Edits to a helical minibinder against a Sphingobium YdcH family protein

The binder covered a largely helical surface of its target, a YdcH family protein from an unclassified Sphingobium, where exposed leucines lay among acidic and basic side chains beside a short loop. Every structure and outcome below reflects a computational prediction, and none was measured in a laboratory.

Target sequence: MTLDTRETLDDLFPHDHAVLHALKLHNAHFRTLAQRHHLLTRQIYRIETDIEPACDERLEDLKKERLAILDDMSTLIAQQRS

Starting binder, 67 residues: NERRRRRYRRLIIRFLRIIPRLTEQLIEVIRENPEDDPNARDRIDQILDLIRDAIEIVIRNTRRLAQ

Backbone model:
Amino acid sequence: MTLDTRETLDDLFPHDHAVLHALKLHNAHFRTLAQRHHLLTRQIYRIETDIEPACDERLEDLKKERLAILDDMSTLIAQQRS
Amino acid sequence: NERRRRRYRRLIIRFLRIIPRLTEQLIEVIRENPEDDPNARDRIDQILDLIRDAIEIVIRNTRRLAQ
Repeated sequence: MTLDTRETLDDLFPHDHAVLHALKLHNAHFRTLAQRHHLLTRQIYRIETDIEPACDERLEDLKKERLAILDDMSTLIAQQRS
Repeated sequence: NERRRRRYRRLIIRFLRIIPRLTEQLIEVIRENPEDDPNARDRIDQILDLIRDAIEIVIRNTRRLAQ
């Protein structure tokens, strides 16, 4: 799996590439969410592949945050479509 | 305490709502992609990981409420 250079957000919203592009250009809050999602995805990958050590509670907290950010971004994408 | 229990309930409800949306995205990827598309496989793996994570969070917070 190639995570270091990939835009994983485009994979999660495959029918919304134009909306994603517009939000990345024009919505600072969305850009902050997307950057944090990318960082969390990298951190979780490193922990789950044993490159980086972490306790179970830390991994759960990272996963909670990533899912919450995804939910927030999904809401912004839906609002932009309408 | 009651504030902590409300937080657990809100997390459960939030992630229970997210799971069907991720499941629908998974179904779309499977239906729209040729059988041997490696990009589709990567997307499927990502969505499955997120579904698993959401289910685990729901289970853990449901157990915390039961205590």

Each candidate was made from, and compared with, the best design so far, called the parent sequence. All edited positions belong to the binder.

When Q to S at position 25 was introduced in the first helix, the predicted complex was much weaker. The glutamine had hydrogen-bonded to the backbone of target L12, a reach that serine probably lacked. The candidate could not be placed reliably on the target.

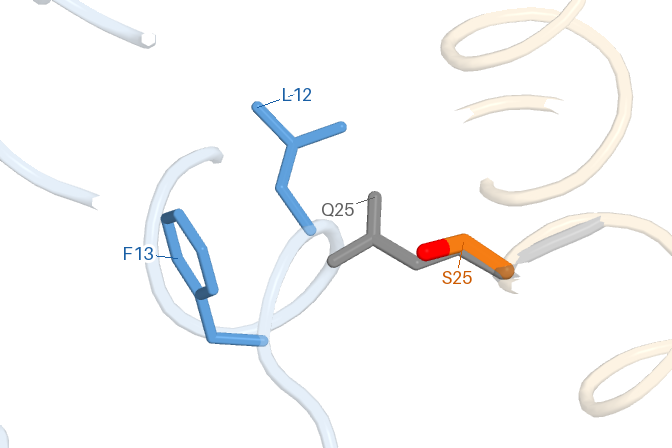
Q to S at position 25 near target L12 and F13, in the parent's pose, with the old side chain gray, the new one orange and target residues blue. Only one of the repeated predictions is pictured each time, with dashes for its possible hydrogen bonds; some don't hold up in repeat predictions, and the text doesn't count them.

In the second helix, N to K at position 61 with R to D at position 64 amounted to a predicted setback. The binder shifted, K61 hydrogen-bonded to the backbone of target T49, and D64 gave up the arginine's salt bridge to target E60. That loss may have mattered, but the edits were not separated.

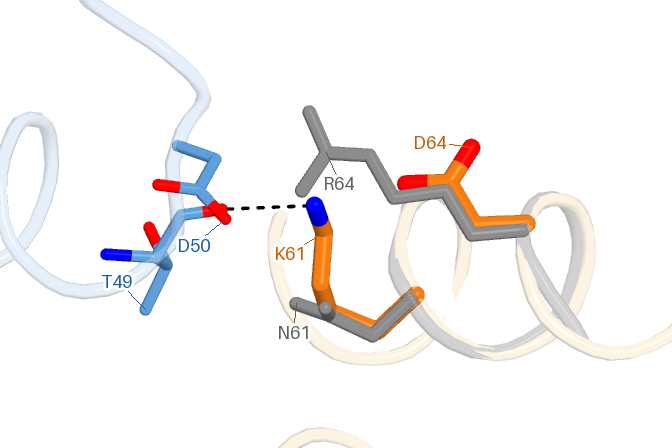
N to K at position 61 and R to D at position 64, in the candidate's pose, with target T49 and D50.

As a result of R to K at both positions 52 and 60, predicted affinity decreased sharply. These second-helix arginines had formed salt bridges with target E48 and E60, respectively. No dependable binding mode remained, suggesting that charge alone was insufficient at one or both sites.

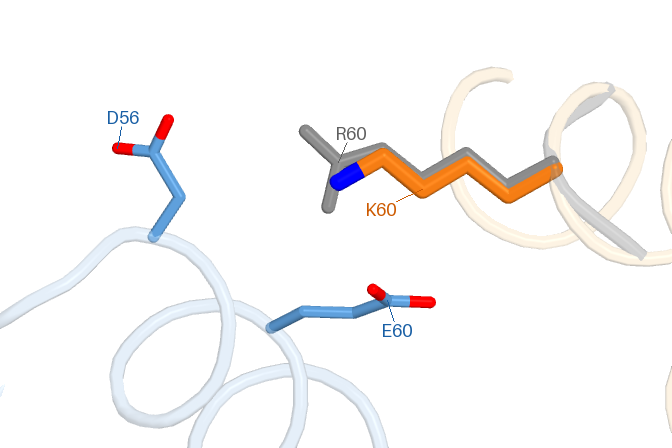
R to K at position 60, in the parent's pose, with target D56 and E60.

The edit R to K at position 43 greatly weakened the modelled interaction. In the second helix, R43 had lain against target D11 and paired with its charge. With lysine the binder's placement became uncertain, perhaps because it lacked arginine's broad, flat guanidinium group.

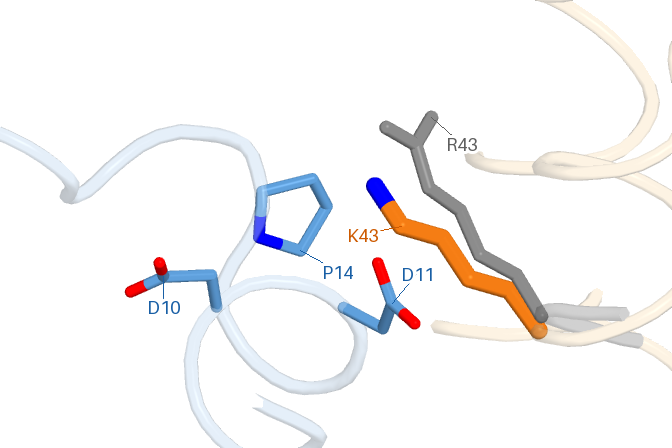
R to K at position 43, in the parent's pose, with target D10, D11 and P14.

For E to K at position 28, the prediction flagged a large affinity loss. The first-helix glutamate had only grazed target H15, and the lysine candidate had no well-defined position on the target. So slight a contact did not explain the result.

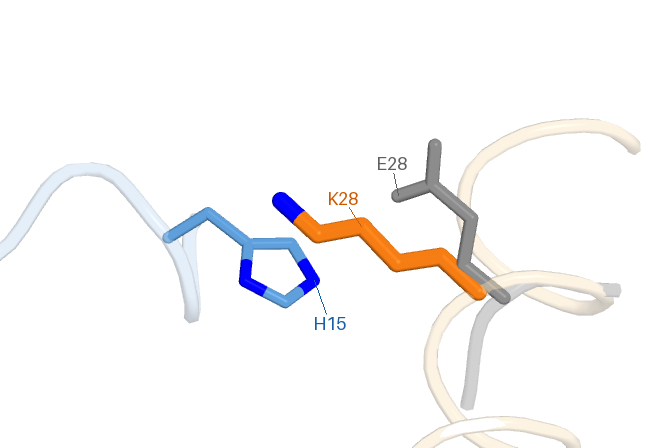
E to K at position 28, in the parent's pose, with target H15.

The edit Q to L at position 25 was predicted to be strongly unfavorable, leaving the complex poorly defined. Leucine is close to glutamine in size, but its side chain cannot hydrogen-bond to the backbone of target L12, so bulk alone seemed inadequate.

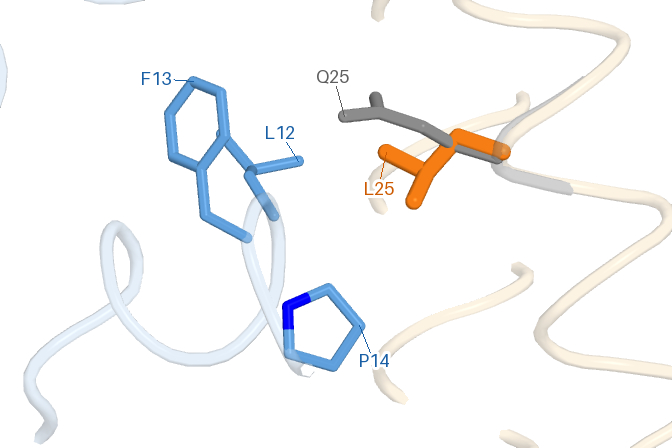
Q to L at position 25, in the parent's pose, with target L12, F13 and P14.

With L to A at position 50, the modelled complex was far weaker. From the second helix, the leucine had nestled against target L12, R66 and L67. Alanine probably left this largely nonpolar patch unfilled, and the binder moved to where A50 merely brushed target R6.

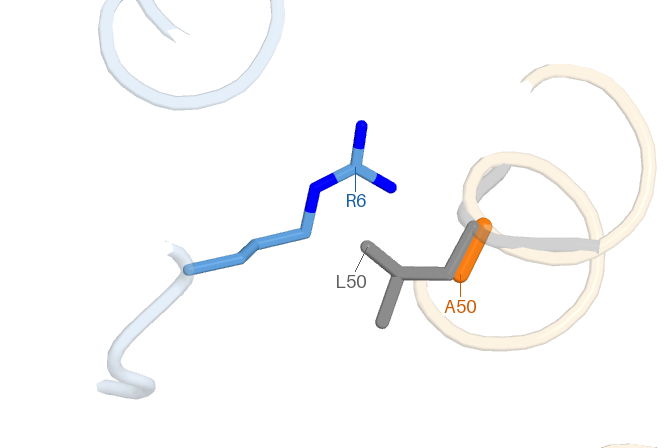
L to A at position 50, in the candidate's pose, with target R6.

Combining R to Y at position 21 with L to D at position 50 was a major predicted setback, with no credible binding mode. Tyrosine could not keep the salt bridge from first-helix R21 to target D71, and aspartate brought charge to a site among target leucines. Either could have been responsible.

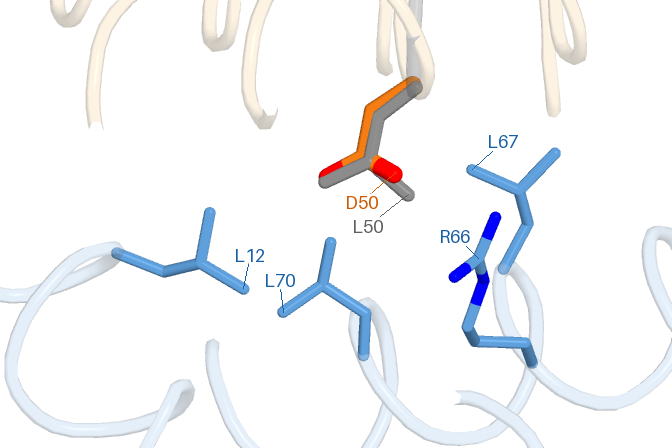
L to D at position 50, in the parent's pose, with target L12, R66, L67 and L70.

Following N to A at position 61, predicted affinity increased. The asparagine had only skimmed target E60 and K64, and alanine made no lasting contact, while binder R21 gained a hydrogen bond to target S74. The benefit may have been indirect, since alanine favors helices more than asparagine does. This candidate became the parent sequence.

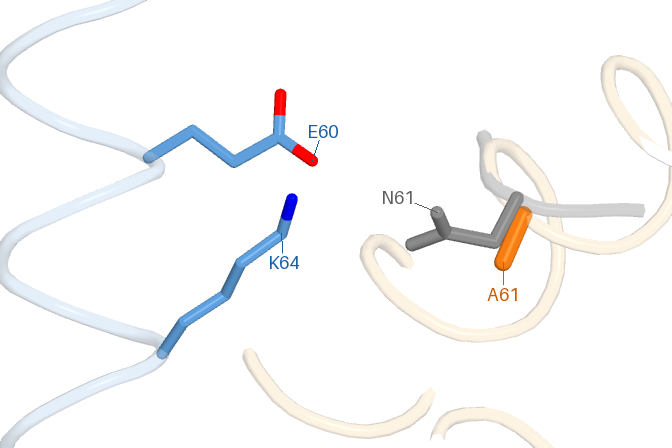
N to A at position 61, with target E60 and K64.

The edit Q to I at position 25 weakened the computed interaction. Isoleucine rested against target L12 but lost the hydrogen bond to its backbone. Together with serine and leucine, this suggested that the site needed a long side chain with a polar tip.

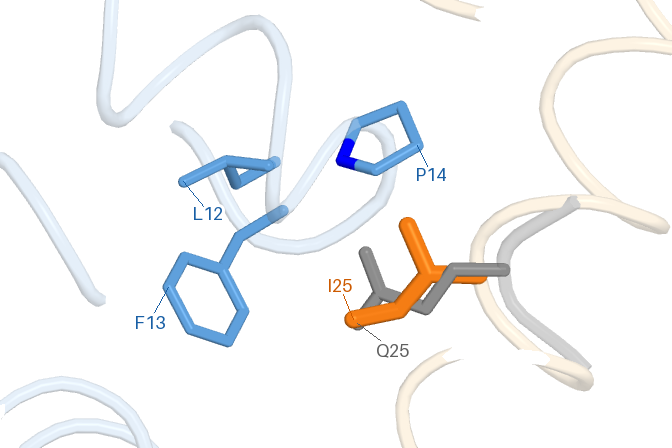
Q to I at position 25, with target L12, F13 and P14.

The pair E to I at position 28 and I to T at position 57 signalled a large loss of predicted affinity. I28 touched target P14 and H15 but lacked the hydrogen bond that E28 made to H15 in this parent. In the second helix, the smaller T57 kept contact with target K64 but not K63. Binder L50 also slipped from target L67 toward R66, as binder A54 met L67. Neither edit could be singled out.

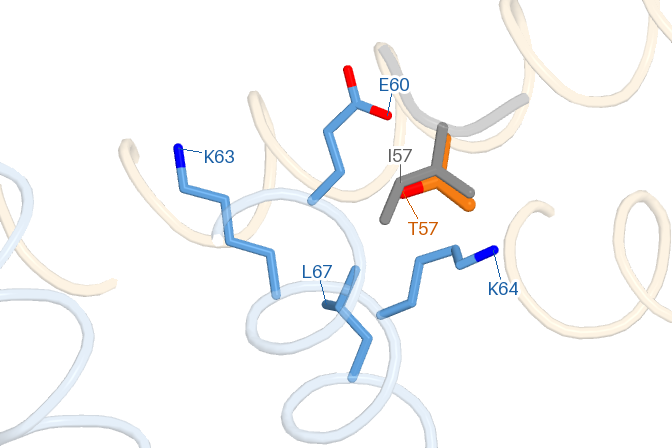
I to T at position 57, with target E60, K63, K64 and L67.

The edit E to R at position 28 was favorable in the prediction. Arginine lay against target H15 without the glutamate's hydrogen bond, and near the like-charged target R81. Elsewhere, binder L11 reached target K64, binder R14 drew back from target D71, and binder R21 exchanged its hydrogen bond to target S74 for bonds to T75 and the D71 backbone. Because lysine had fared badly in an earlier parent, arginine's shape or this resettling seemed likelier causes than charge alone. The edit was carried forward.

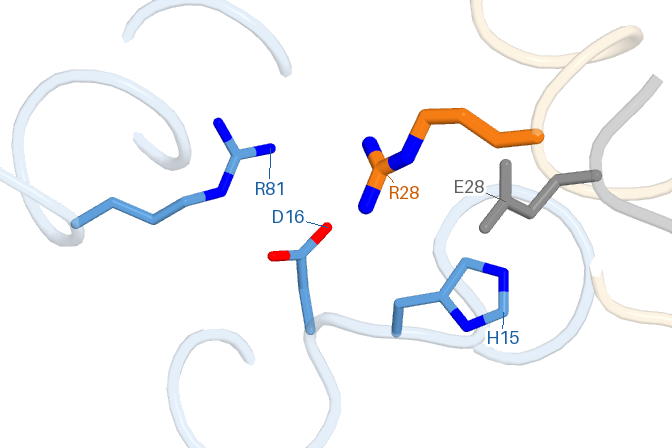
E to R at position 28, with target H15, D16 and R81.

When N to E at position 39 and I to D at position 57 were introduced, the predicted complex was much weaker and had no settled arrangement. Second-helix N39 had hydrogen-bonded to target R6, and I57 had leaned on target K63 and K64. The long nonpolar stems of those lysines may have suited isoleucine better than aspartate, though both edits could have contributed.

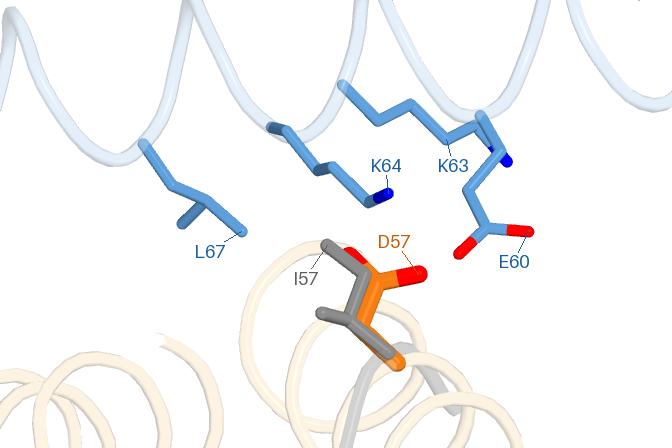
I to D at position 57, in the parent's pose, with target E60, K63, K64 and L67.

The edit R to I at position 28 was a computed setback. Isoleucine still touched target H15, but the contacts that binder L11 and R21 had gained alongside the arginine disappeared. Touching the histidine was apparently not enough.

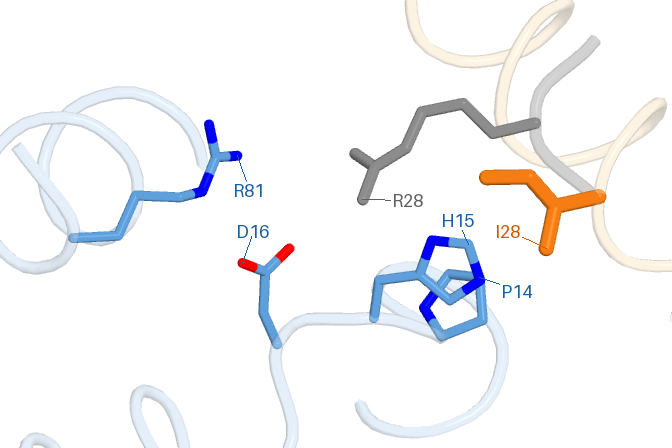
R to I at position 28, with target P14, H15, D16 and R81.

After L to D at position 11 and T to S at position 62, predicted affinity rose. In the first helix, binder D11 replaced a nonpolar contact with target K64 by a salt bridge, while second-helix position 62 stayed clear of the target. Binder R14 lost its salt bridges to target D71 and D72 and its hydrogen bond to the target A68 backbone. The new charge pair was a plausible cause but was not isolated. Both edits entered the parent sequence.

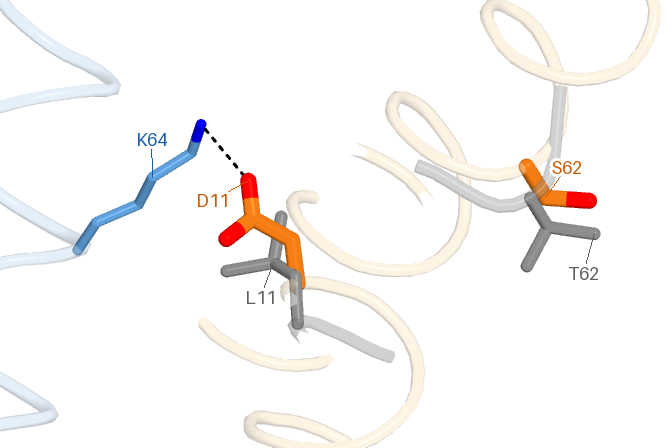
L to D at position 11 and T to S at position 62, with target K64.

Together, F to N at position 15 and R to M at position 64 severely weakened the modelled interaction, and no reliable placement emerged. The edits removed a first-helix aromatic ring lying against target K64 and L67, and the salt bridge to target E60. Their individual costs remained unknown.

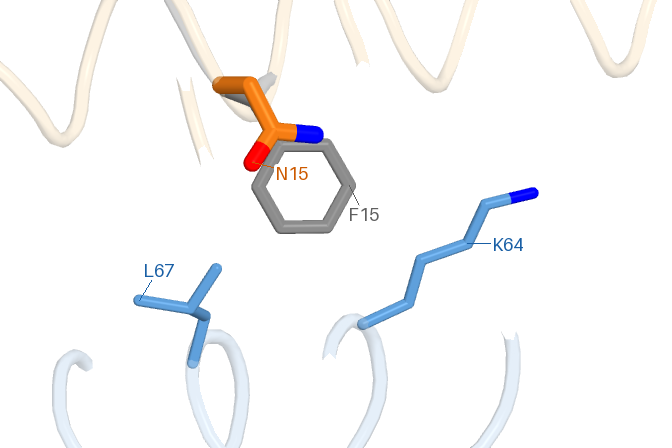
F to N at position 15, in the parent's pose, with target K64 and L67.

For R to I at position 41, the prediction indicated essentially unchanged affinity. Neither side chain at this second-helix position made a persistent target contact, which probably explained the tolerance. The parent sequence was retained.

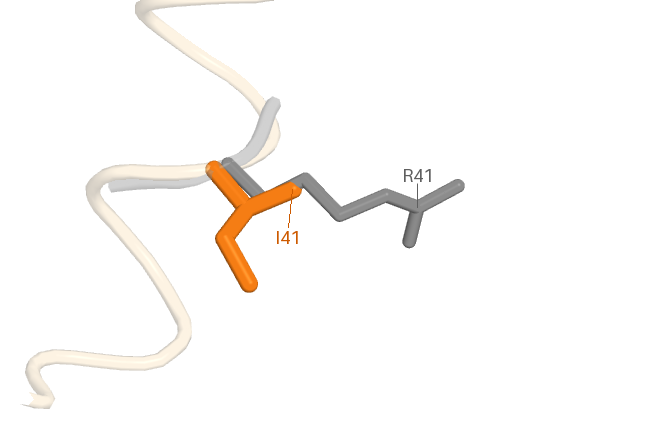
R to I at position 41, with no target residue near enough to be drawn.

The best design carried L to D at position 11, E to R at position 28, N to A at position 61 and T to S at position 62. It was predicted to bind far better than the starting design, with a well-defined interface in which binder R28 formed a salt bridge with target D16.

Final sequence: NERRRRRYRRDIIRFLRIIPRLTEQLIRVIRENPEDDPNARDRIDQILDLIRDAIEIVIRASRRLAQ

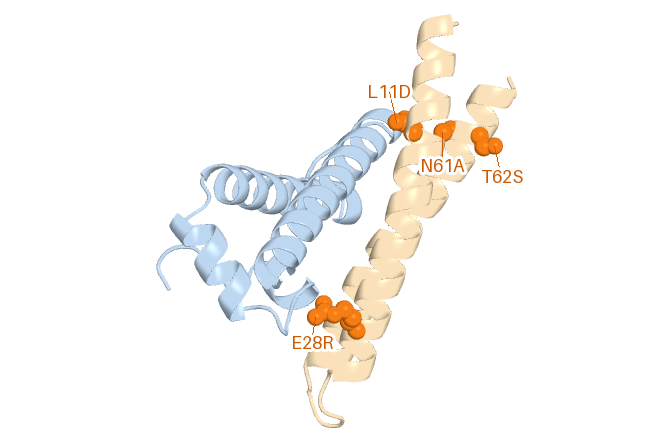
The final complex, with the target pale blue, the binder pale orange and side chains that differ from the start as orange spheres.

Overall, the predictions favored a nonpolar center with long polar side chains around it. The clearest preferences were binder L50 against target L12, L67 and L70, binder Q25 at the backbone of target L12, binder R43 beside target D11 and P14, and binder R28 at the target loop bearing H15 and D16. Alanine was favored at position 61, outside the contacts. Paired edits gave more tentative support to bulky nonpolar residues at binder positions 15 and 57, an acid at 11 facing target K64, and arginines at 21 and 64 facing target D71 and E60. The predictions disfavored shrinking or charging position 50, making position 25 short or nonpolar, placing lysine or isoleucine at 28, and substituting lysine for arginine at 43 or at 52 and 60 together.